Substitutions in a nanobody against a TfoX N-terminal domain-containing protein

The target is a TfoX N-terminal domain-containing protein from Microbacteriaceae.

Target sequence: MTDSPSVAFDLLTTQLLDDPDLDVSVTVTGLHVRGRLFAYLDDDALVVDLPRSRAADLVERGVAAPVVAGRAEPKGSWVSIADAEDWPELASEAHQFVGEPAVGMDS

Starting nanobody, numbered sequentially and not by an antibody scheme: QLQLVESGGGLVQAGGSMRLSCAASGSSIFLLAGWHRQAPGKQRELVAAIAVDDTKYDDSVKGRFTISRDNTKNTVYLQMNSLKVEDTAVYYCARGHLGDSDWDYWGQGTQVTVSS

Co-folded model of the target and the binder:
Amino acid sequence: MTDSPSVAFDLLTTQLLDDPDLDVSVTVTGLHVRGRLFAYLDDDALVVDLPRSRAADLVERGVAAPVVAGRAEPKGSWVSIADAEDWPELASEAHQFVGEPAVGMDS
Amino acid sequence: QLQLVESGGGLVQAGGSMRLSCAASGSSIFLLAGWHRQAPGKQRELVAAIAVDDTKYDDSVKGRFTISRDNTKNTVYLQMNSLKVEDTAVYYCARGHLGDSDWDYWGQGTQVTVSS
Repeated sequence: MTDSPSVAFDLLTTQLLDDPDLDVSVTVTGLHVRGRLFAYLDDDALVVDLPRSRAADLVERGVAAPVVAGRAEPKGSWVSIADAEDWPELASEAHQFVGEPAVGMDS
Repeated sequence: QLQLVESGGGLVQAGGSMRLSCAASGSSIFLLAGWHRQAPGKQRELVAAIAVDDTKYDDSVKGRFTISRDNTKNTVYLQMNSLKVEDTAVYYCARGHLGDSDWDYWGQGTQVTVSS
């Protein structure tokens, strides 16, 4: 039997939690870094917050679908990823993007 | 094959304490765990739930019950203090996934009886 999306999401979550330096917290809403939501499972797809240019590129290439309204205000843009093989890389990208402090952007 | 085994139930006097345990056998990848209870003639109700960084309690048990987990033993606990006759029920442990709205696996239940 193939893994369900819910099983794949739990496995992804476990992989992120294995490294305590990533500072990932897990609630019923989804995965957070520094208190900010960066990923969650919805309608059998992984929804991630990515930089706007990256999100647009993934949508243009057919890797992701746009998300009209996410569960929280995104830092960039929410996109939906149906293929679980893409989830580890894109969740890691979202974690890094959302976890980077916005302070000090001037210099 | 996942199996959930509850233990720790029994008879206790009102005001007493009891600890329930729920061990999962086999490989477990479920990050959501919880305890439900069902009194005779009533619907099963959520008592307490635990995610990795989040716990929730029914209002009737807040301050008296504590859910916890030990991931090294793949075991979830319910510590029940200041027990009341109204807490008498069959207690079921359950496991689910973070992305689901429903609980996927259930134990067979353990009876807790609180006598006055």

All structures and binding outcomes described here come from computation, and none has been measured.

The first variant is Ile29Arg/Asp53Gly/Leu98Tyr, one substitution in each CDR of the binder. The starting baseline has no reliable placement on the target, so the old residues have no assignable contacts. Predicted affinity decreases. The variant's placement is also uncertain, which leaves the loss unexplained.

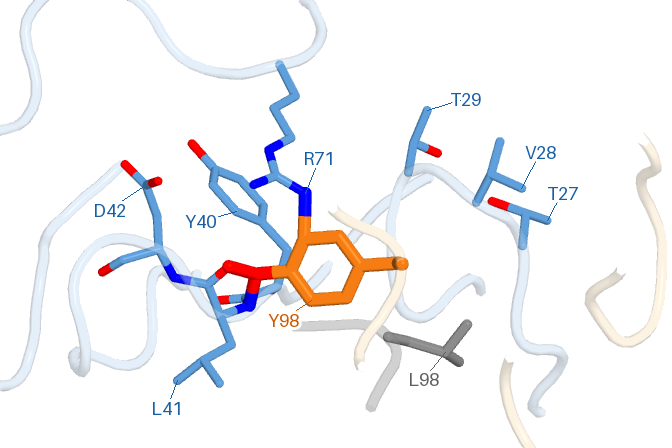
Leu98Tyr, with the old binder laid onto the new pose, shows the old side chain in gray, the new in orange and target residues including Val28, Tyr40 and Leu41 in blue. Only one of the repeated predictions is pictured each time, with dashes for its possible hydrogen bonds; the discussion ignores those that don't recur across predictions.

Asp53Gly/Lys56Tyr/Gly99Ser removes two charges from the starting CDR2 and gives a CDR3 glycine a side chain. It is a poorer predicted binder, with no dependable pose to show why.

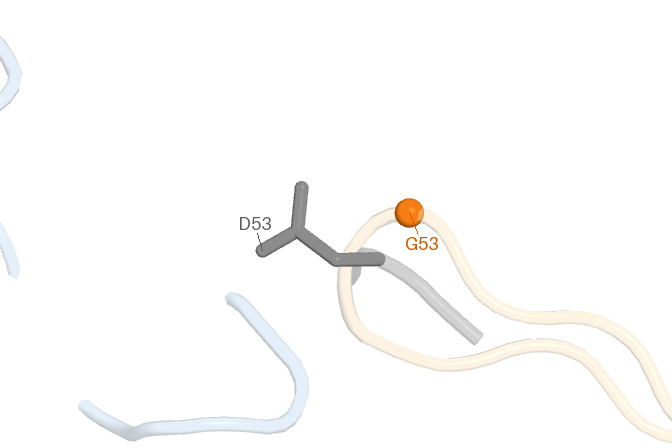
Asp53Gly, with the old binder laid onto the new pose, has no target residue near enough to draw.

Asp53Arg/Leu98Ile reverses a CDR2 charge and moves a CDR3 side chain's branch point closer to the backbone. The pair is expected to reduce affinity, and the binding mode stays unresolved.

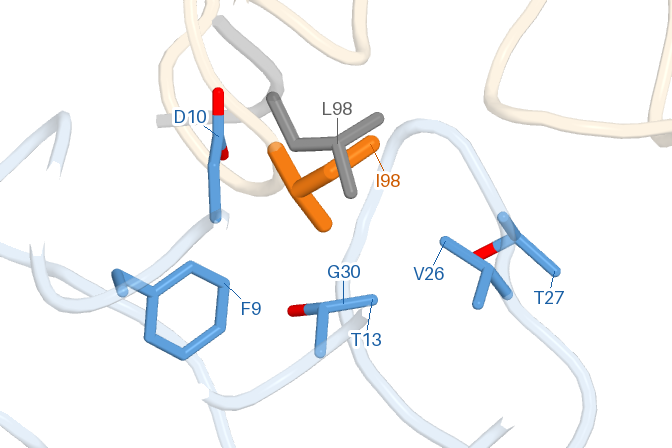
Leu98Ile is shown near target Phe9, Val26 and Gly30.

Asp53Phe/His97Leu/Asp100Ser removes two acids and makes both CDR2 and CDR3 more hydrophobic. It is inferior by the score, and the added nonpolar surface yields no well-defined complex.

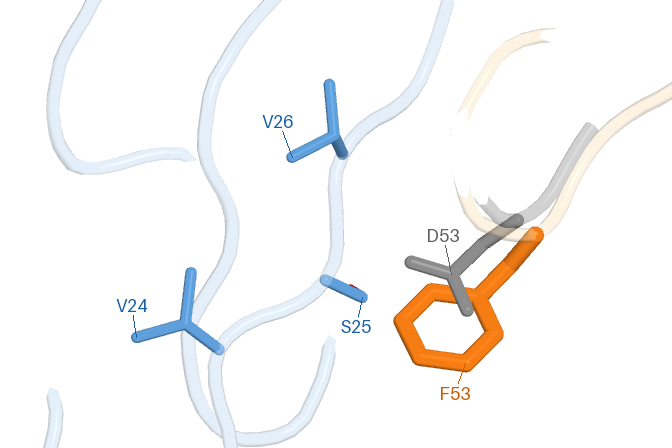
Asp53Phe is shown beside target Val24, Ser25 and Val26.

Asp53Glu/Asp54Ile lengthens one CDR2 acid and makes its neighbor aliphatic. Predicted affinity falls, again without trustworthy contacts.

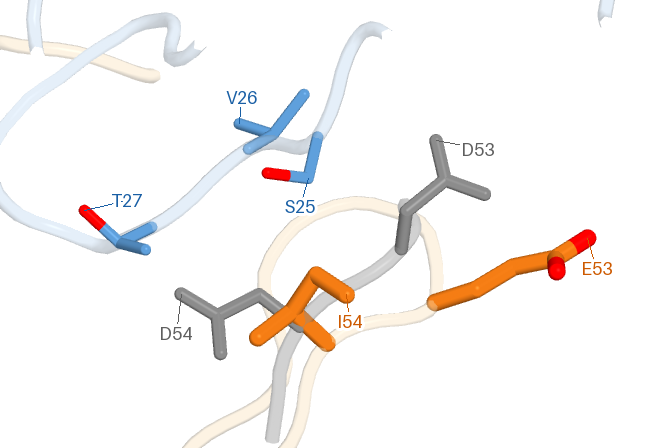
Asp53Glu/Asp54Ile appears by target Ser25, Val26 and Thr27, with the old binder laid onto the new pose.

Asp54Tyr exchanges a single CDR2 acid for an aromatic ring. It is expected to reduce affinity. The loss belongs to this substitution alone, although the pose is too uncertain to supply a cause.

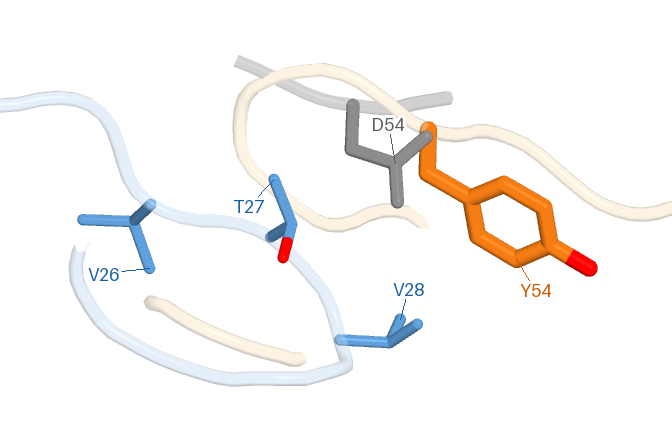
Asp54Tyr is shown with target Val26, Thr27 and Val28.

Phe30His/His97Tyr swaps one ring for another in both CDR1 and CDR3. Predicted affinity is essentially unchanged and the placement remains unclear, so the starting sequence stays the baseline.

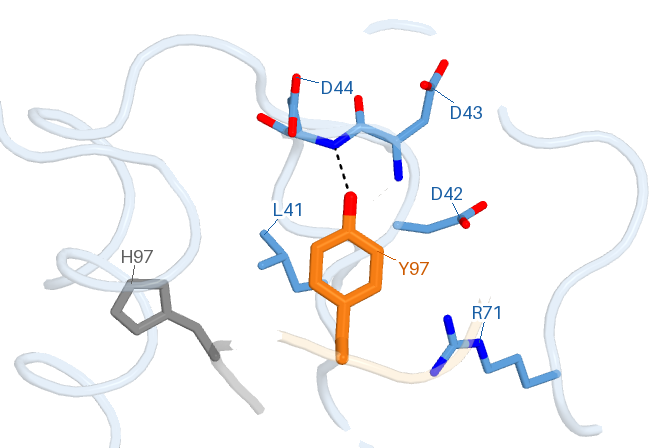
His97Tyr appears near target Leu41, Asp42 and Arg71, with the old binder laid onto the new pose.

Leu32Tyr/Leu98Pro replaces leucines in CDR1 and CDR3, neither with an assignable partner. This is a better predicted binder and becomes the baseline. The pose can now be interpreted: binder Tyr32 rests against Val28 in a target loop, and Pro98 against target Phe9, in a helix, and Gly30, in a strand. Proline may stiffen CDR3 while offering a compact nonpolar surface, but this comparison cannot divide the credit.

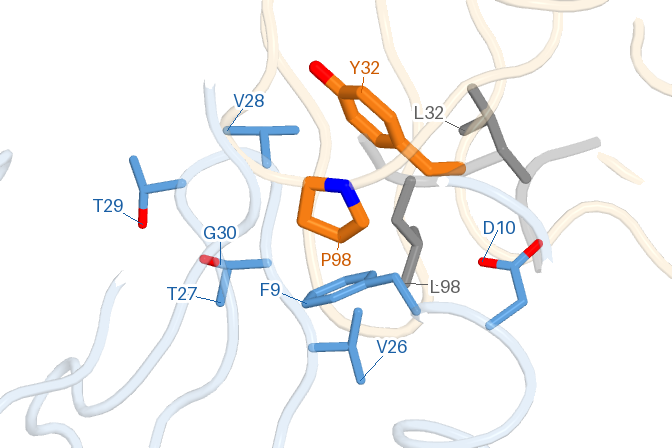
Leu32Tyr/Leu98Pro is shown with target Phe9, Val26, Val28 and Gly30.

Val52Ile enlarges a CDR2 residue that lies against target Val26 and shares a backbone hydrogen bond with it. Predicted affinity increases, and Ile52 is carried forward. Its contacts are the same as valine's, so they do not explain the gain, though the extra carbon may fit more snugly against the target strand.

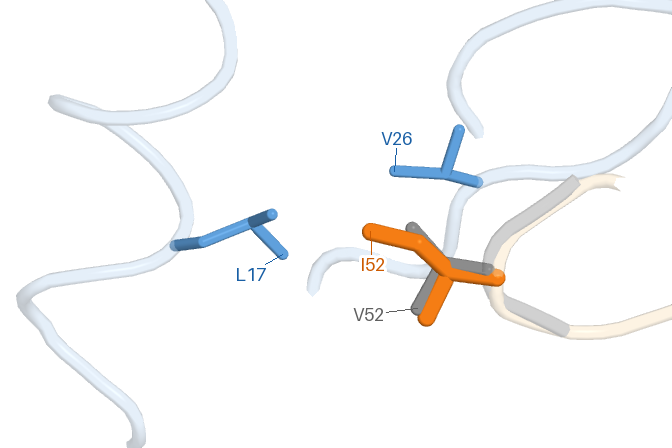
Val52Ile is shown beside target Leu17 and Val26.

Ile52Glu/Pro98Leu changes that partner of target Val26 along with the proline, which now touches target Phe9, Val26 and Gly30. Predicted affinity drops sharply, and the defined pose is lost. A charge beside a nonpolar contact and a looser CDR3 are both plausible causes.

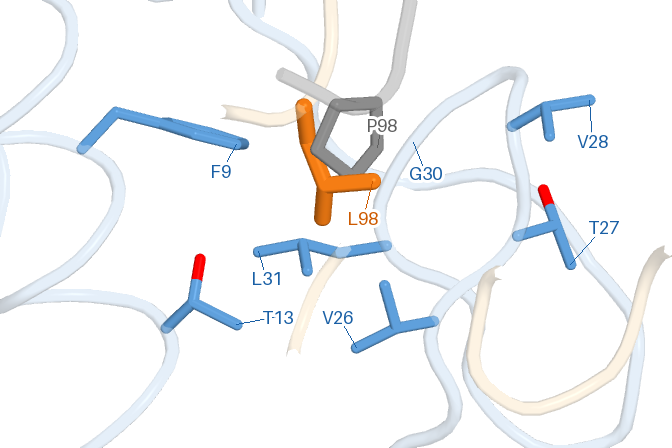
Pro98Leu is shown among target Phe9, Thr13, Val26 and Gly30.

Asp53Trp/Lys56Tyr/Asp100Met replaces three charged binder residues. Asp53 contacts target Ser25 and hydrogen-bonds to the target's Val26 backbone, while Lys56 leans on target Val28. Binder Asp100 touches target Leu41 and pairs with its backbone, close to the target acids Asp42 and Asp44. The variant is a much poorer predicted binder and cannot be placed reliably. Any relief of charge repulsion is apparently outweighed, perhaps by added bulk in CDR2.

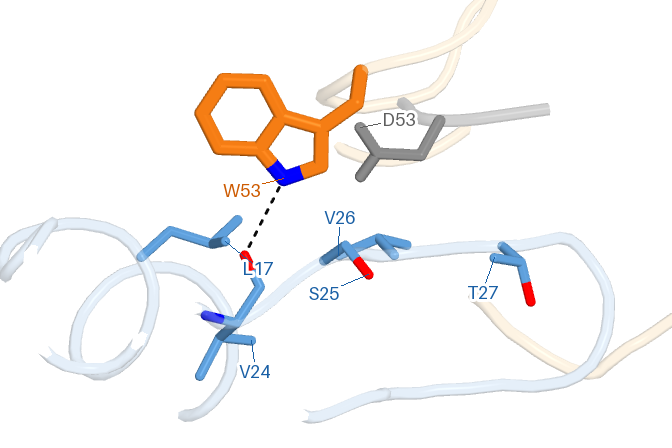
Asp53Trp is shown near target Leu17, Ser25 and Val26.

Tyr32Arg/His97Gln/Asp104Glu alters contacts with both a loop and a helix of the target. Binder Tyr32 touches target Val28, His97 lies against target Ser6, Phe9 and Leu41 and hydrogen-bonds to target Asp10, and binder Asp104 bonds to target Ser6. The combination is expected to enhance affinity greatly and becomes the baseline.

Arg32 keeps the Val28 contact and adds a hydrogen bond to that target residue's backbone. Gln97 retains histidine's partners and adds bonds to target Ser6, including its backbone, while Glu104 keeps the Ser6 bond. Elsewhere, binder Leu31 gains contact with target Phe9 and binder Ala49 with target Val28, while binder Ala51 leaves target Val26. Flexible hydrogen-bond donors probably reach backbone atoms that the rings could not, although no substitution is isolated.

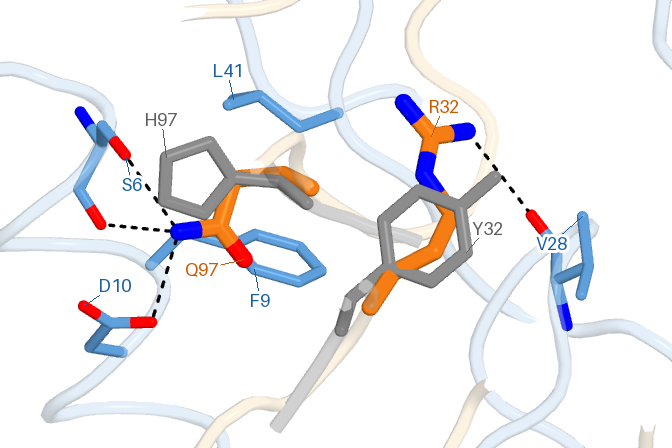
Tyr32Arg/His97Gln is shown with target Ser6, Phe9, Asp10, Val28 and Leu41.

Ile52Glu/Pro98Ile/Asp100Ser affects three backbone pairings, one from Ile52 to target Val26 and one each from Pro98 and Asp100 to target Leu41. It is far inferior by the score. No dependable pose remains, possibly because the new side chains disfavor the loop shapes those pairings need.

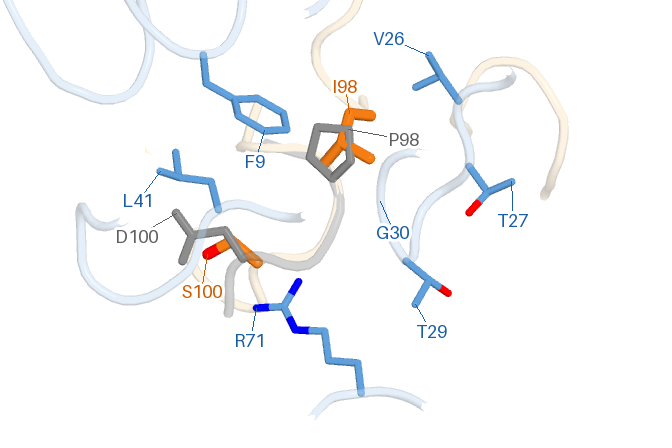
Pro98Ile/Asp100Ser is shown near target Phe9, Val26, Leu41 and Arg71.

Asp53Glu/Asp54Ile/Gly99Ser changes the binder's contacts from target Ser25 to Val28. Asp53 bonds to target Val26, Asp54 touches target Thr27 and bonds to the Val28 backbone, and the Gly99 backbone bonds to target Val28 and Arg71. Predicted affinity decreases steeply, and the placement becomes uncertain. Isoleucine cannot form side-chain hydrogen bonds, and serine may crowd the close approach that glycine allows.

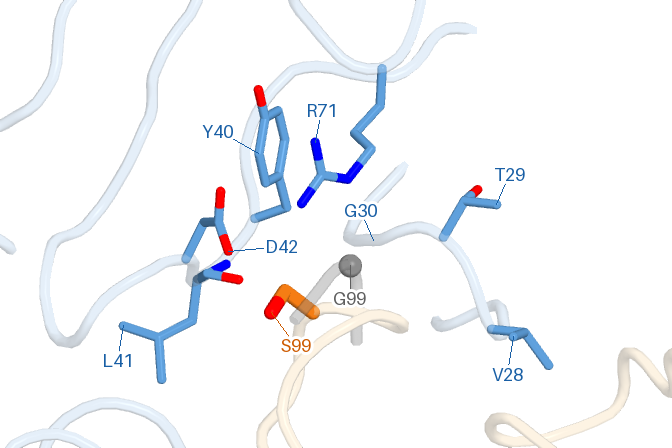
Gly99Ser appears by target Val28, Leu41 and Arg71, with the variant laid onto the earlier pose.

Pro98Ile changes only the proline, which sits against target Phe9, Val26 and Gly30 and pairs with the target's Leu41 backbone. The result is a poorer predicted binder. The pose shifts, and Ile98 instead touches target Val28 and bonds to its backbone. Binder Arg32 leaves Val28 for target Phe9 and a salt bridge with target Asp10, binder Leu31 loses Phe9, and binder Ala51 regains target Val26. Hydrophobicity alone seems insufficient here, and proline's shape probably keeps CDR3 in register.

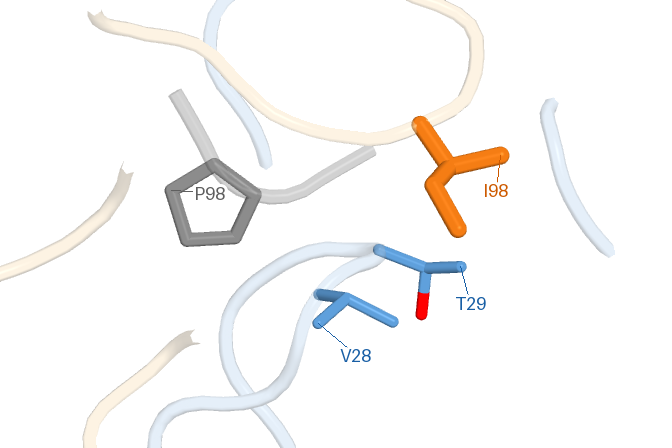
Pro98Ile appears beside target Val28 and Thr29, with the old binder laid onto the new pose.

Gln97His/Asp100Ser replaces the glutamine bonded to target Ser6 and Asp10, and the aspartate paired with target Leu41 near target Asp42. It is expected to reduce affinity substantially. His97 keeps the packing and the Asp10 bond but lacks the Ser6 bonds, and Ser100 only grazes target Leu41 and Arg71. Binder Arg32 and Pro98 lose their bonds to the target backbone, and Leu31 loses target Phe9. These contacts appear to support one another, though either substitution could be responsible.

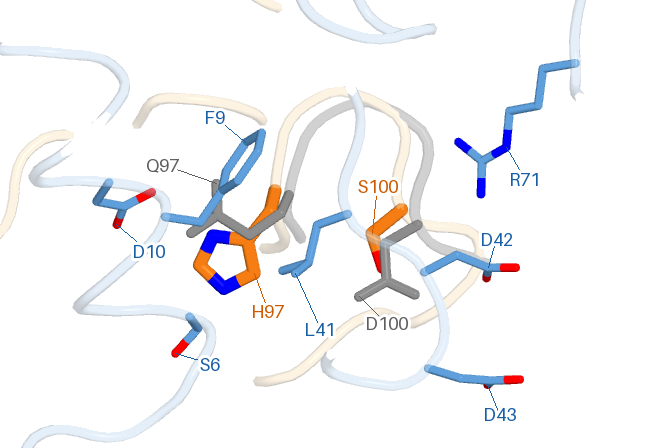
Gln97His/Asp100Ser is shown with target Ser6, Asp10, Leu41 and Arg71.

Ile52Glu/Asp53Glu/Lys56Ala makes CDR2 more negative where it meets target Ser25, Val26 and Val28. Predicted affinity falls a long way, leaving no credible pose. Charge beside Val26 and lost packing on Val28 could both contribute.

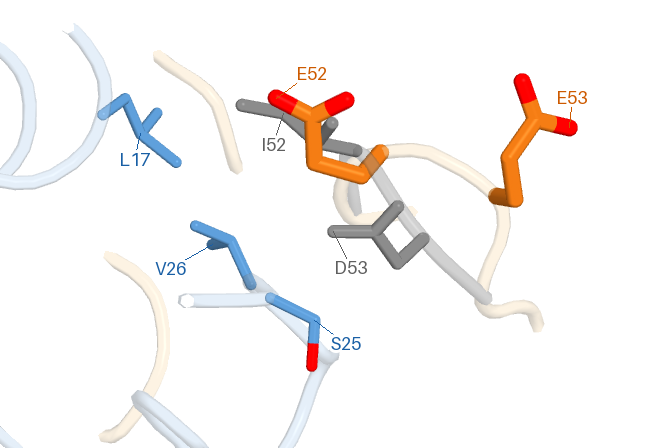
Ile52Glu/Asp53Glu appears near target Leu17, Ser25 and Val26, with the variant laid onto the earlier pose.

Ala51Thr/Gln97Met enlarges an alanine lying against target Thr27 and Val28 and replaces the glutamine bonded to target Ser6 and Asp10. This is a far poorer predicted binder, with unresolved contacts. Threonine may be too large for the space, and methionine cannot reproduce the amide's hydrogen bonds.

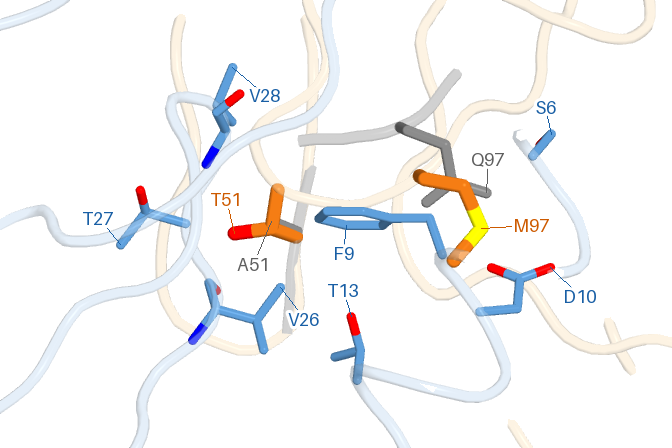
Ala51Thr/Gln97Met appears with target Ser6, Asp10, Thr27 and Val28, with the variant laid onto the earlier pose.

Ile29Leu/Asp53Tyr/Ser101Arg changes the aspartate bonded to target Val26 and two peripheral residues: Ile29 brushes target Thr14, and Ser101 skims target Asp42 and Arg71. The variant is markedly inferior by the score and has no reliable pose. Asp53 is the most engaged of the three, making its loss a likely but unproven cause.

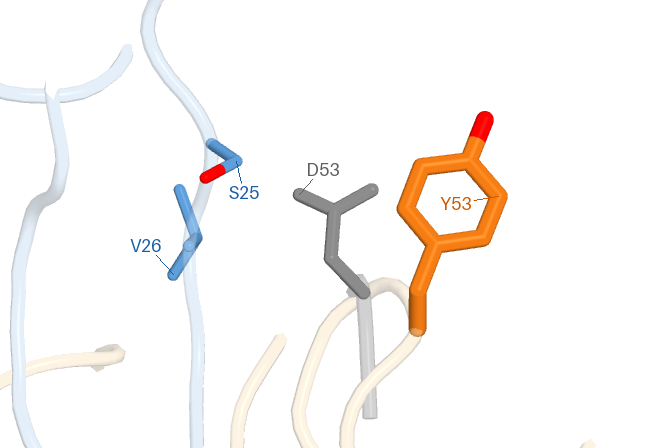
Asp53Tyr appears beside target Ser25 and Val26, with the variant laid onto the earlier pose.

The best design is Leu32Arg/Val52Ile/His97Gln/Leu98Pro/Asp104Glu. It is a far better predicted binder than the starting nanobody, and its interface is modelled with confidence.

Final sequence: QLQLVESGGGLVQAGGSMRLSCAASGSSIFLRAGWHRQAPGKQRELVAAIAIDDTKYDDSVKGRFTISRDNTKNTVYLQMNSLKVEDTAVYYCARGQPGDSDWEYWGQGTQVTVSS

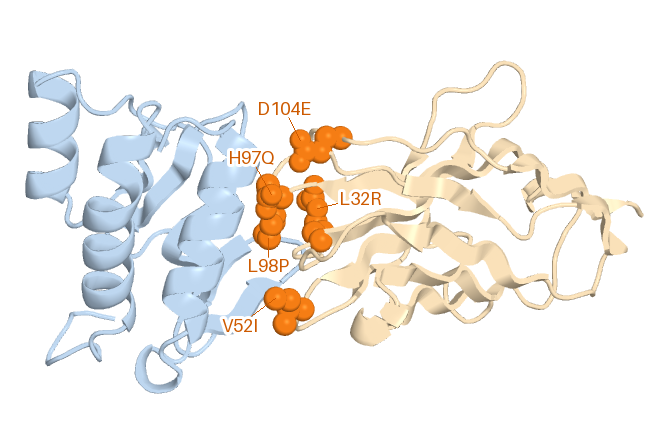
The whole complex shows the target in pale blue and the binder in pale orange, with side chains that differ from the start as orange spheres.

The predictions favor a binder that pairs with the target backbone at Val26, Val28 and Leu41 while covering the nearby nonpolar side chains. In CDR2, that means aliphatic Ile52, which outperforms valine, with small Ala51 and the short polar side chains of Asp53 and Asp54. Binder Ala49, Lys56 and Arg32 gather around target Val28, with the arginine also bonding to its backbone.

In CDR3, the predictions favor rigid Pro98, supported by a single-substitution comparison, followed by Gly99 and Asp100 for backbone pairing. Binder Leu31 covers Phe9 on the target helix, whose Ser6 and Asp10 take polar partners: binder Gln97 bonds to both, Glu104 bonds to Ser6, and Arg95 forms a salt bridge with Asp10. Arg32, Gln97 and Glu104 arrive together and are best kept as a set.

The predictions argue against replacing Pro98 with a branched aliphatic residue. They also disfavor every variant that puts glutamate at binder position 52 or replaces Asp53, Asp54 or Asp100, even though Asp100 lies near a target acid. Most of those variants carry several substitutions, so they suggest caution at these positions without proving each residue essential.